Client: The target is a peptidoglycan-binding domain-containing protein from Kitasatospora: MRKPWALRAATLTAGAGAALALTVGSAGAATAPTTVKLGDTGPAVTCIQQALNYSISSGLAVSGSYDQATADAVAKFQPLNHVFIKNSQLPATGIVDAATGDKLYQTVWYDFMLVNPGDNTGRRAWISGSCPTLIPRLPR

The starting design is an 85-residue minibinder: GIGSKIVEFKSGKEKLDLKVEYDEETAEPVRYVVRYSEDDGDFSDDDWKEAKNVSVKPPKGTNKATITWEDEDGETKRKEFLNEN

Co-folded model of the target and the binder:
Amino acid sequence: MRKPWALRAATLTAGAGAALALTVGSAGAATAPTTVKLGDTGPAVTCIQQALNYSISSGLAVSGSYDQATADAVAKFQPLNHVFIKNSQLPATGIVDAATGDKLYQTVWYDFMLVNPGDNTGRRAWISGSCPTLIPRLPR
Amino acid sequence: GIGSKIVEFKSGKEKLDLKVEYDEETAEPVRYVVRYSEDDGDFSDDDWKEAKNVSVKPPKGTNKATITWEDEDGETKRKEFLNEN
């Protein structure tokens, strides 16, 4: 234990093979989907659209429907080098897998913590709310 | 409780670590510290200095990061790092 790692305490990675089409958690054992992609709907999609708007000013409608504009924005986001995140360049698949979801979380977190210290109410609500548990994330 | 995260910047021999301490329940930042070397010298825990009004701007296209802060003497510091990753 050399460096103080922020435990990603707000991060809950619950792996399940459940590819919920709407990504709406069932009562009880609801888990984040493995991937979110074109055609998917639900709260995970809303979270992804919000994070993209925060991260790259994508201007997406926060519709909860993963449309082509959402896929295009994900594909633009994935290969961007992010100075705060080691090995941040990802394949431009347009599909949110665990690595992409983790990068979205870290980007919003860094923007809230380091880049935009002013009025960050939206980013704070995103980080402290359900979105970190609703999108695909890397396990801890 | 209080969490922390260190963000490392490096271009050539120039490097800077930025540590953020934050409330783990609220995500509120509570303290920032910086350590800096112009010649790739080894860092130690004694190298941390208080930083205020920290702002970090990732570049569009992500090739450069600009870090600004006020040091312990109240001077505004500004450093740029090329993001080669």

How does it sit?

Consultant: All structures here are computed, and every verdict on binding is a prediction, not a measurement. The binder lays its strands against the target's Trp109, Tyr110, Met113 and Leu114, in a helix, and Val83 and Phe84, in a loop. Binder Glu28 forms a salt bridge with target Arg124. This design is our first reference, the best so far, which each trial mutates and is compared with.

Client: What about leucine in place of both Val7 and Tyr22 in the binder's strands?

Consultant: That is predicted to bind worse. Val7 rests on the target's Phe84 and Tyr110, and Tyr22 on its Trp109 and Met113. The variant has no reliable pose, so neither mutation can be singled out.

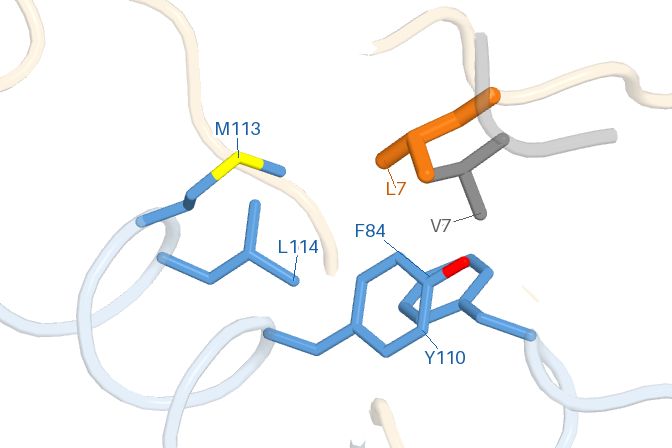
Leucine in place of Val7 near target Phe84, Tyr110, Met113 and Leu114, with the old side chain gray, the new orange and the target blue. Throughout, dashed lines are the polar contacts of just the one model drawn; a bond that most other predictions lack is treated as absent in the text.

Client: Histidine in place of Asn85, at the binder's end?

Consultant: Predicted binding is about the same. Asparagine only grazes the target loop around Asn81 and Lys86, and histidine grazes just Asn81, so little seems at stake.

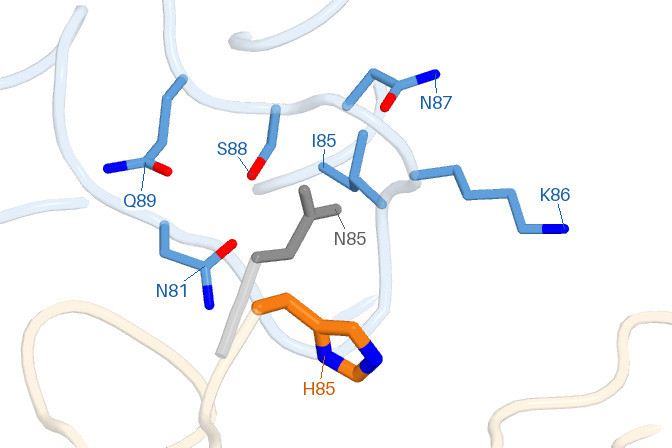
Histidine in place of Asn85, with target Asn81 and Ile85 through Gln89.

Client: Isoleucine in place of Val56, on the fourth strand?

Consultant: The prediction hardly moves. Both side chains lie against target Phe84 and Leu114, though isoleucine lacks the backbone hydrogen bond to Leu114. The extra carbon brings no evident benefit.

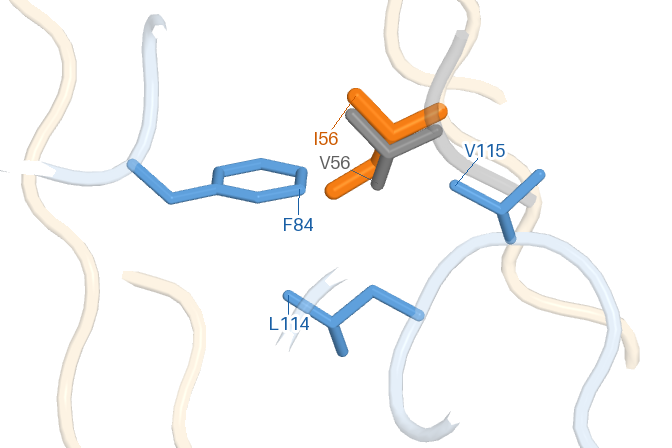
Isoleucine in place of Val56, with target Phe84, Leu114 and Val115.

Client: Leucine in place of Lys5, on the first strand?

Consultant: It is predicted to bind worse. Lysine lies against target Trp109 and Tyr110, while the leucine variant finds no dependable pose. A flexible chain with a polar tip may suit these rings better.

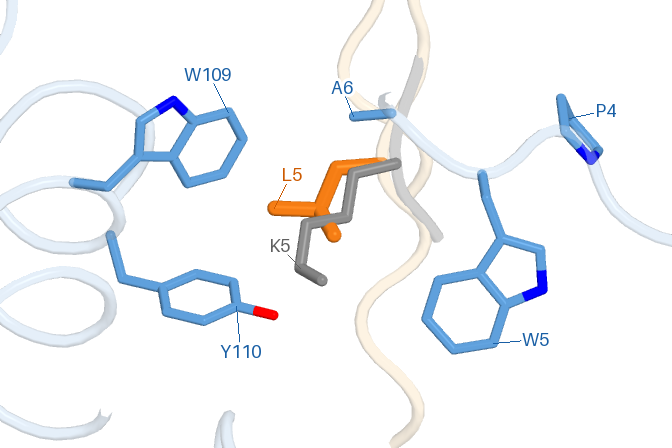
Leucine in place of Lys5, laid onto the earlier pose, with target Trp109 and Tyr110.

Client: Arginine in place of Glu28, in a loop?

Consultant: Predicted binding stays level. The salt bridge to target Arg124 gives way to two neighboring positive charges, so that bridge apparently contributes little.

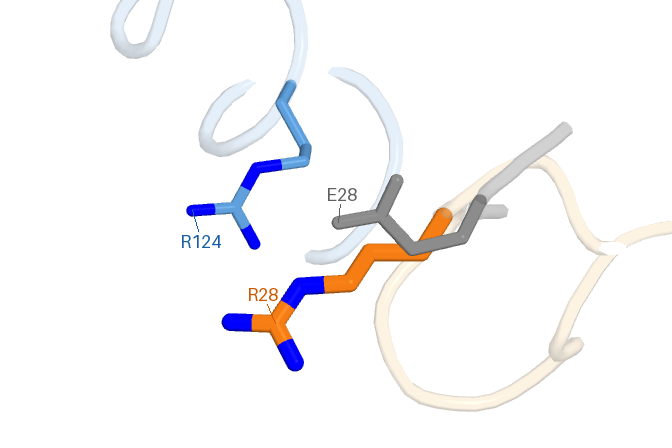
Arginine in place of Glu28, with target Arg124.

Client: Glutamine in place of Ala27, with alanine in place of Val56?

Consultant: This pair is predicted to bind far better and becomes the reference. Where Ala27 touches target Ile127, glutamine also reaches Ser128. Ala56 keeps valine's contacts with target Phe84 and Leu114, including the backbone hydrogen bond, and binder Asn83 gains a hydrogen bond to the target's Val83 backbone. Longer reach at one position and less bulk at the other may both help, but the trial cannot separate them.

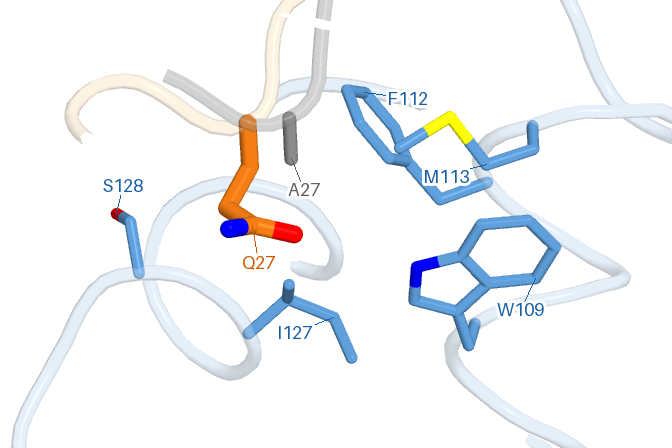
Glutamine in place of Ala27, with target Trp109, Met113, Ile127 and Ser128.

Client: Lysine in place of Pro59, in another loop?

Consultant: The variant is predicted to bind worse. Proline only brushes target Asn81 and Val83, and lysine makes no lasting contact. Next door, binder Lys60 loses its hydrogen bond to target Ser55 and salt bridge to Asp111, and binder Gly61 loses its backbone bond to Asn81. Proline's rigidity may hold this version of the loop in position.

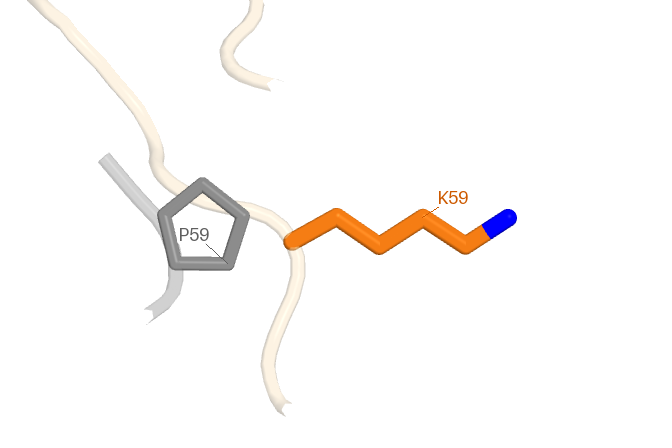
Lysine in place of Pro59, with no target residue near enough to draw.

Client: Glycine in place of Ala65, and arginine in place of Asn85?

Consultant: Together they are predicted to bind worse. Glycine gives up the fifth strand's contact with target Val83 and Phe84, and arginine trades contact with target Lys86 for a brush with Gln89. The same bonds from binder Lys60 and Gly61 vanish, though its Asn83 gains one to target Asn81. Either mutation could be responsible.

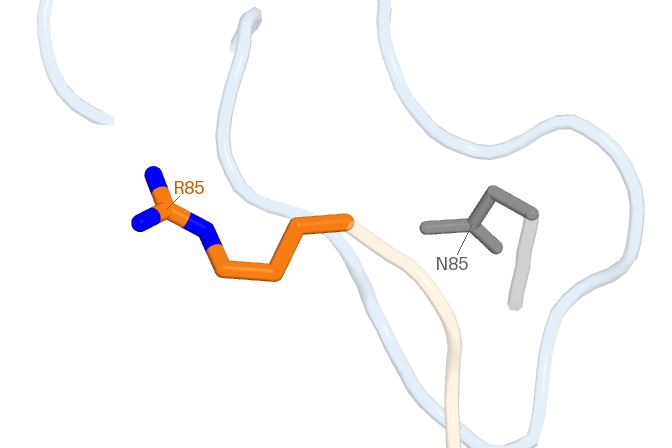
Arginine in place of Asn85, with the old binder laid onto the new pose and no target residue in range.

Client: Asparagine in place of Val54, and leucine in place of Ala65?

Consultant: That design is predicted to bind worse, and its pose shifts. Position 54 loses a faint touch on target Leu114, while Leu65 meets Phe84 and Leu114 instead of Val83 and Phe84. New hydrogen bonds form elsewhere, but binder Ala56 loses its backbone bond to Leu114. Leucine may be too bulky, although the asparagine clouds that reading.

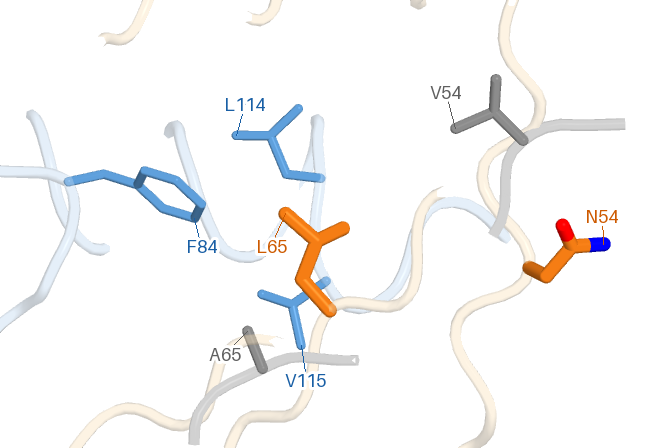
Leucine in place of Ala65 and asparagine in place of Val54, with target Phe84, Leu114 and Val115 and the old binder laid onto the new pose.

Client: Glutamate in place of Lys5, and phenylalanine in place of Gln27?

Consultant: The combination is predicted to bind worse. Glutamate only skims target Trp109, where lysine packs. Phenylalanine adds target Met113 to glutamine's contacts, yet binder Gly61 and Asn83 lose hydrogen bonds across the interface. More nonpolar contact is no guarantee of improvement.

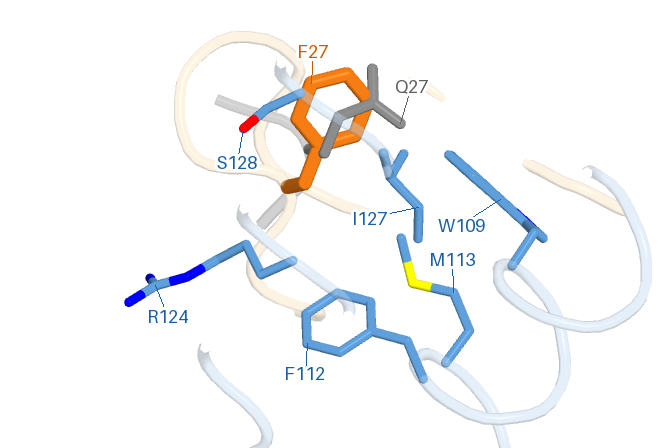
Phenylalanine in place of Gln27, with target Trp109, Met113, Ile127 and Ser128.

Client: Glycine in place of Ala56, and histidine in place of Asn85?

Consultant: This too is predicted to bind worse. Glycine loses the packing on target Phe84 and Leu114 and the backbone bond, while histidine slips off target Lys86. Since histidine alone made little difference earlier, suspicion falls on glycine, which has no methyl group and can loosen a strand.

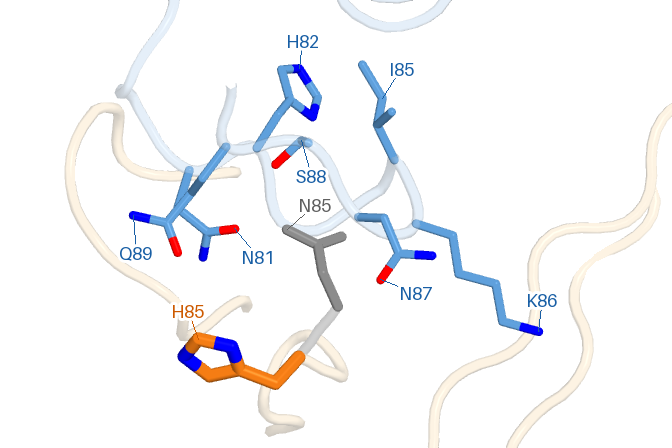
Histidine in place of Asn85, with target Asn81, Lys86, Asn87 and Gln89.

Client: Valine in place of Ala65?

Consultant: It is predicted to bind better and is the new reference. The partners remain target Val83 and Phe84. Valine suits strands and probably fills this nonpolar spot more fully, a middle size between the glycine and leucine of the earlier pairs.

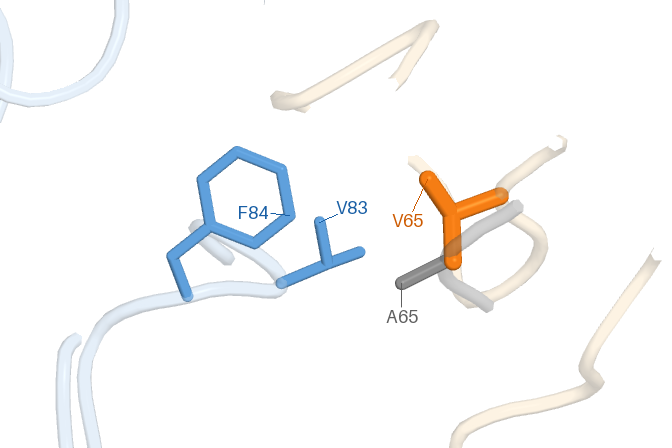
Valine in place of Ala65, with target Val83 and Phe84.

Client: Alanine in place of Pro58, and isoleucine in place of Lys60?

Consultant: The pair is predicted to bind better, so both carry forward. Proline only grazes target Val83, whereas alanine sits on Phe84. Isoleucine gives up lysine's bonds to target Ser55 and Asp111, keeps contact with His82, and adds Ile56, Phe77 and Leu80. Covering that hydrophobic patch plausibly outweighs the lost polar bonds, though the credit cannot be divided between the mutations.

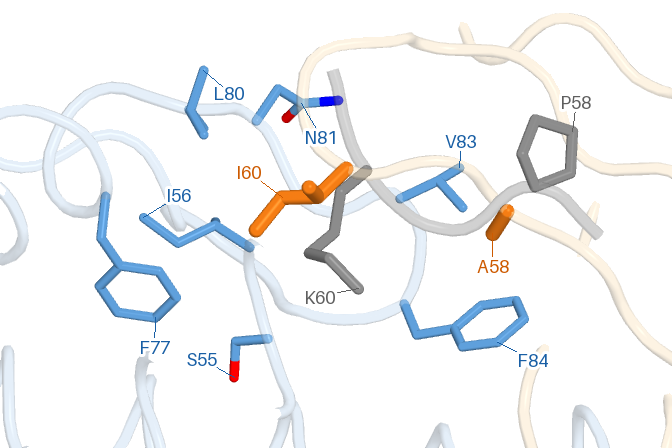
Isoleucine in place of Lys60 and alanine in place of Pro58, with target Ile56, Phe77, Leu80 and Phe84.

Client: Glutamate in place of Lys5, on its own?

Consultant: Predicted binding is essentially unchanged. Lysine packs on target Trp109 and Tyr110; glutamate keeps the first contact and hydrogen-bonds to the tyrosine. Either charge seems acceptable, which points to phenylalanine as the problem in the earlier pair, albeit on a different reference.

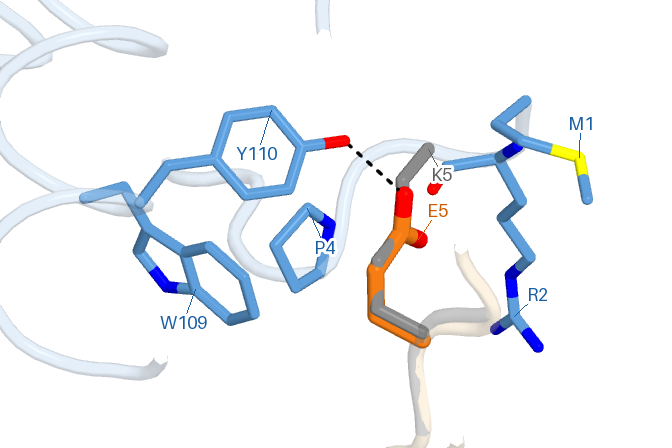
Glutamate in place of Lys5, with target Trp109 and Tyr110.

Client: Threonine in place of Glu24, in a loop?

Consultant: It is predicted to bind about as well. Neither residue keeps any contact with the target.

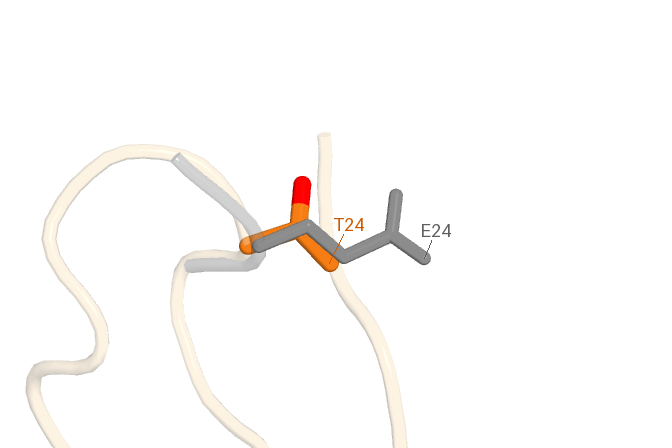
Threonine in place of Glu24, with no target residue close enough to show.

Client: Glutamate in place of Lys5, with lysine in place of Pro59?

Consultant: No real change in binding is predicted. Glutamate retains lysine's contacts and again bonds to target Tyr110. Position 59 stays clear of the target, though binder Ile60 loses touch with target Ile56. Proline may matter less now that the loop no longer relies on Lys60's polar bonds.

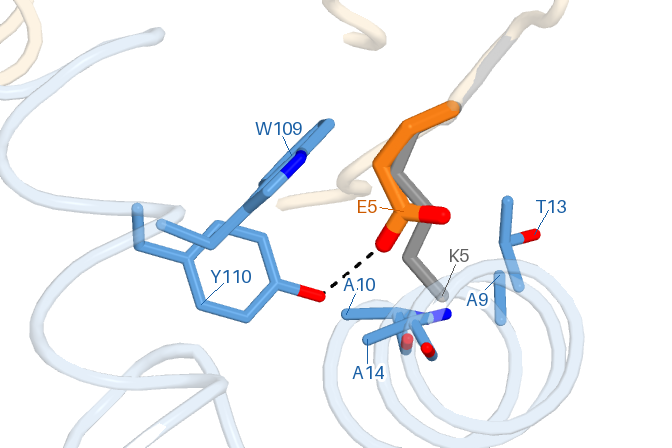
Glutamate in place of Lys5, with target Trp109 and Tyr110 and the old binder laid onto the new pose.

Client: Lysine in place of Gln27?

Consultant: That is predicted to bind worse. Both touch target Ile127, but only glutamine hydrogen-bonds to Trp109 in this design. Binder Lys5, Val7 and Tyr22 also each lose a contact with that target helix, while binder Val20 gains one. Glutamine's amide can accept a hydrogen bond, which lysine's tip cannot, and may help seat the binder.

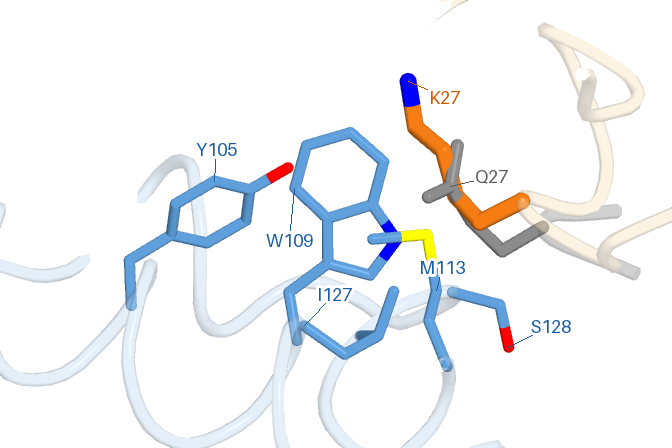
Lysine in place of Gln27, with target Tyr105, Trp109, Met113, Ile127 and Ser128.

Client: Serine in place of Thr26, next door?

Consultant: The predicted binding is much the same. Threonine brushes target Arg124 and Ser128, and serine only Ser128, so the methyl group seems dispensable.

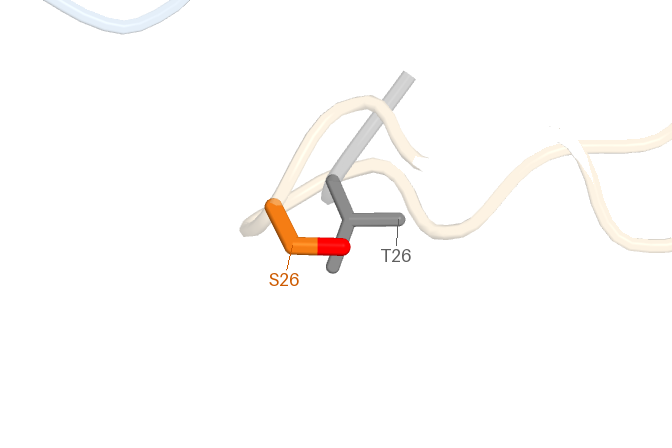
Serine in place of Thr26, with no target residue near enough to appear.

Client: Which design is best overall?

Consultant: The one combining Gln27, Ala56, Ala58, Ile60 and Val65. It is predicted to bind far better than the start, with a confidently modelled interface: GIGSKIVEFKSGKEKLDLKVEYDEETQEPVRYVVRYSEDDGDFSDDDWKEAKNVSAKAPIGTNKVTITWEDEDGETKRKEFLNEN

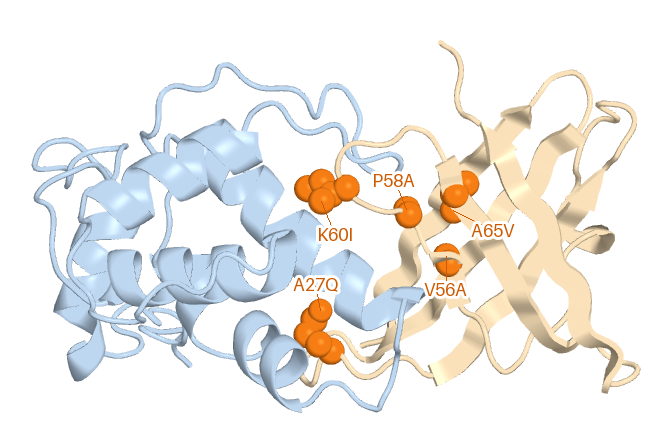
The final complex, with the target pale blue, the binder pale orange and the side chains that differ from the start as orange spheres.

Client: What does this target want from a binder?

Consultant: The predictions favor fitted nonpolar contact over the target's Phe84 and Leu114. The binder supplies it with Val7, Phe9, Leu18 and Val20, small alanines at 56 and 58, and valine at 65. Ile60 covers the patch around target Phe77 and Leu80, and Tyr22 and Pro29 cover target Met113.

They also favor well-placed hydrogen bonds: binder Gln27 to target Trp109, Tyr32 and Ala56 to the backbone of target Met113 and Leu114, and the loop from Gly61 to Asn63 to target Asn81. Binder position 5 accepts lysine or glutamate, while 24, 26 and the charge at 28 appear forgiving.

They disfavor leucine at 5 and lysine at 27. On evidence from paired mutations only, also avoid phenylalanine at 27, glycine at 56 or 65, leucine at 65, and leucines at 7 and 22 together.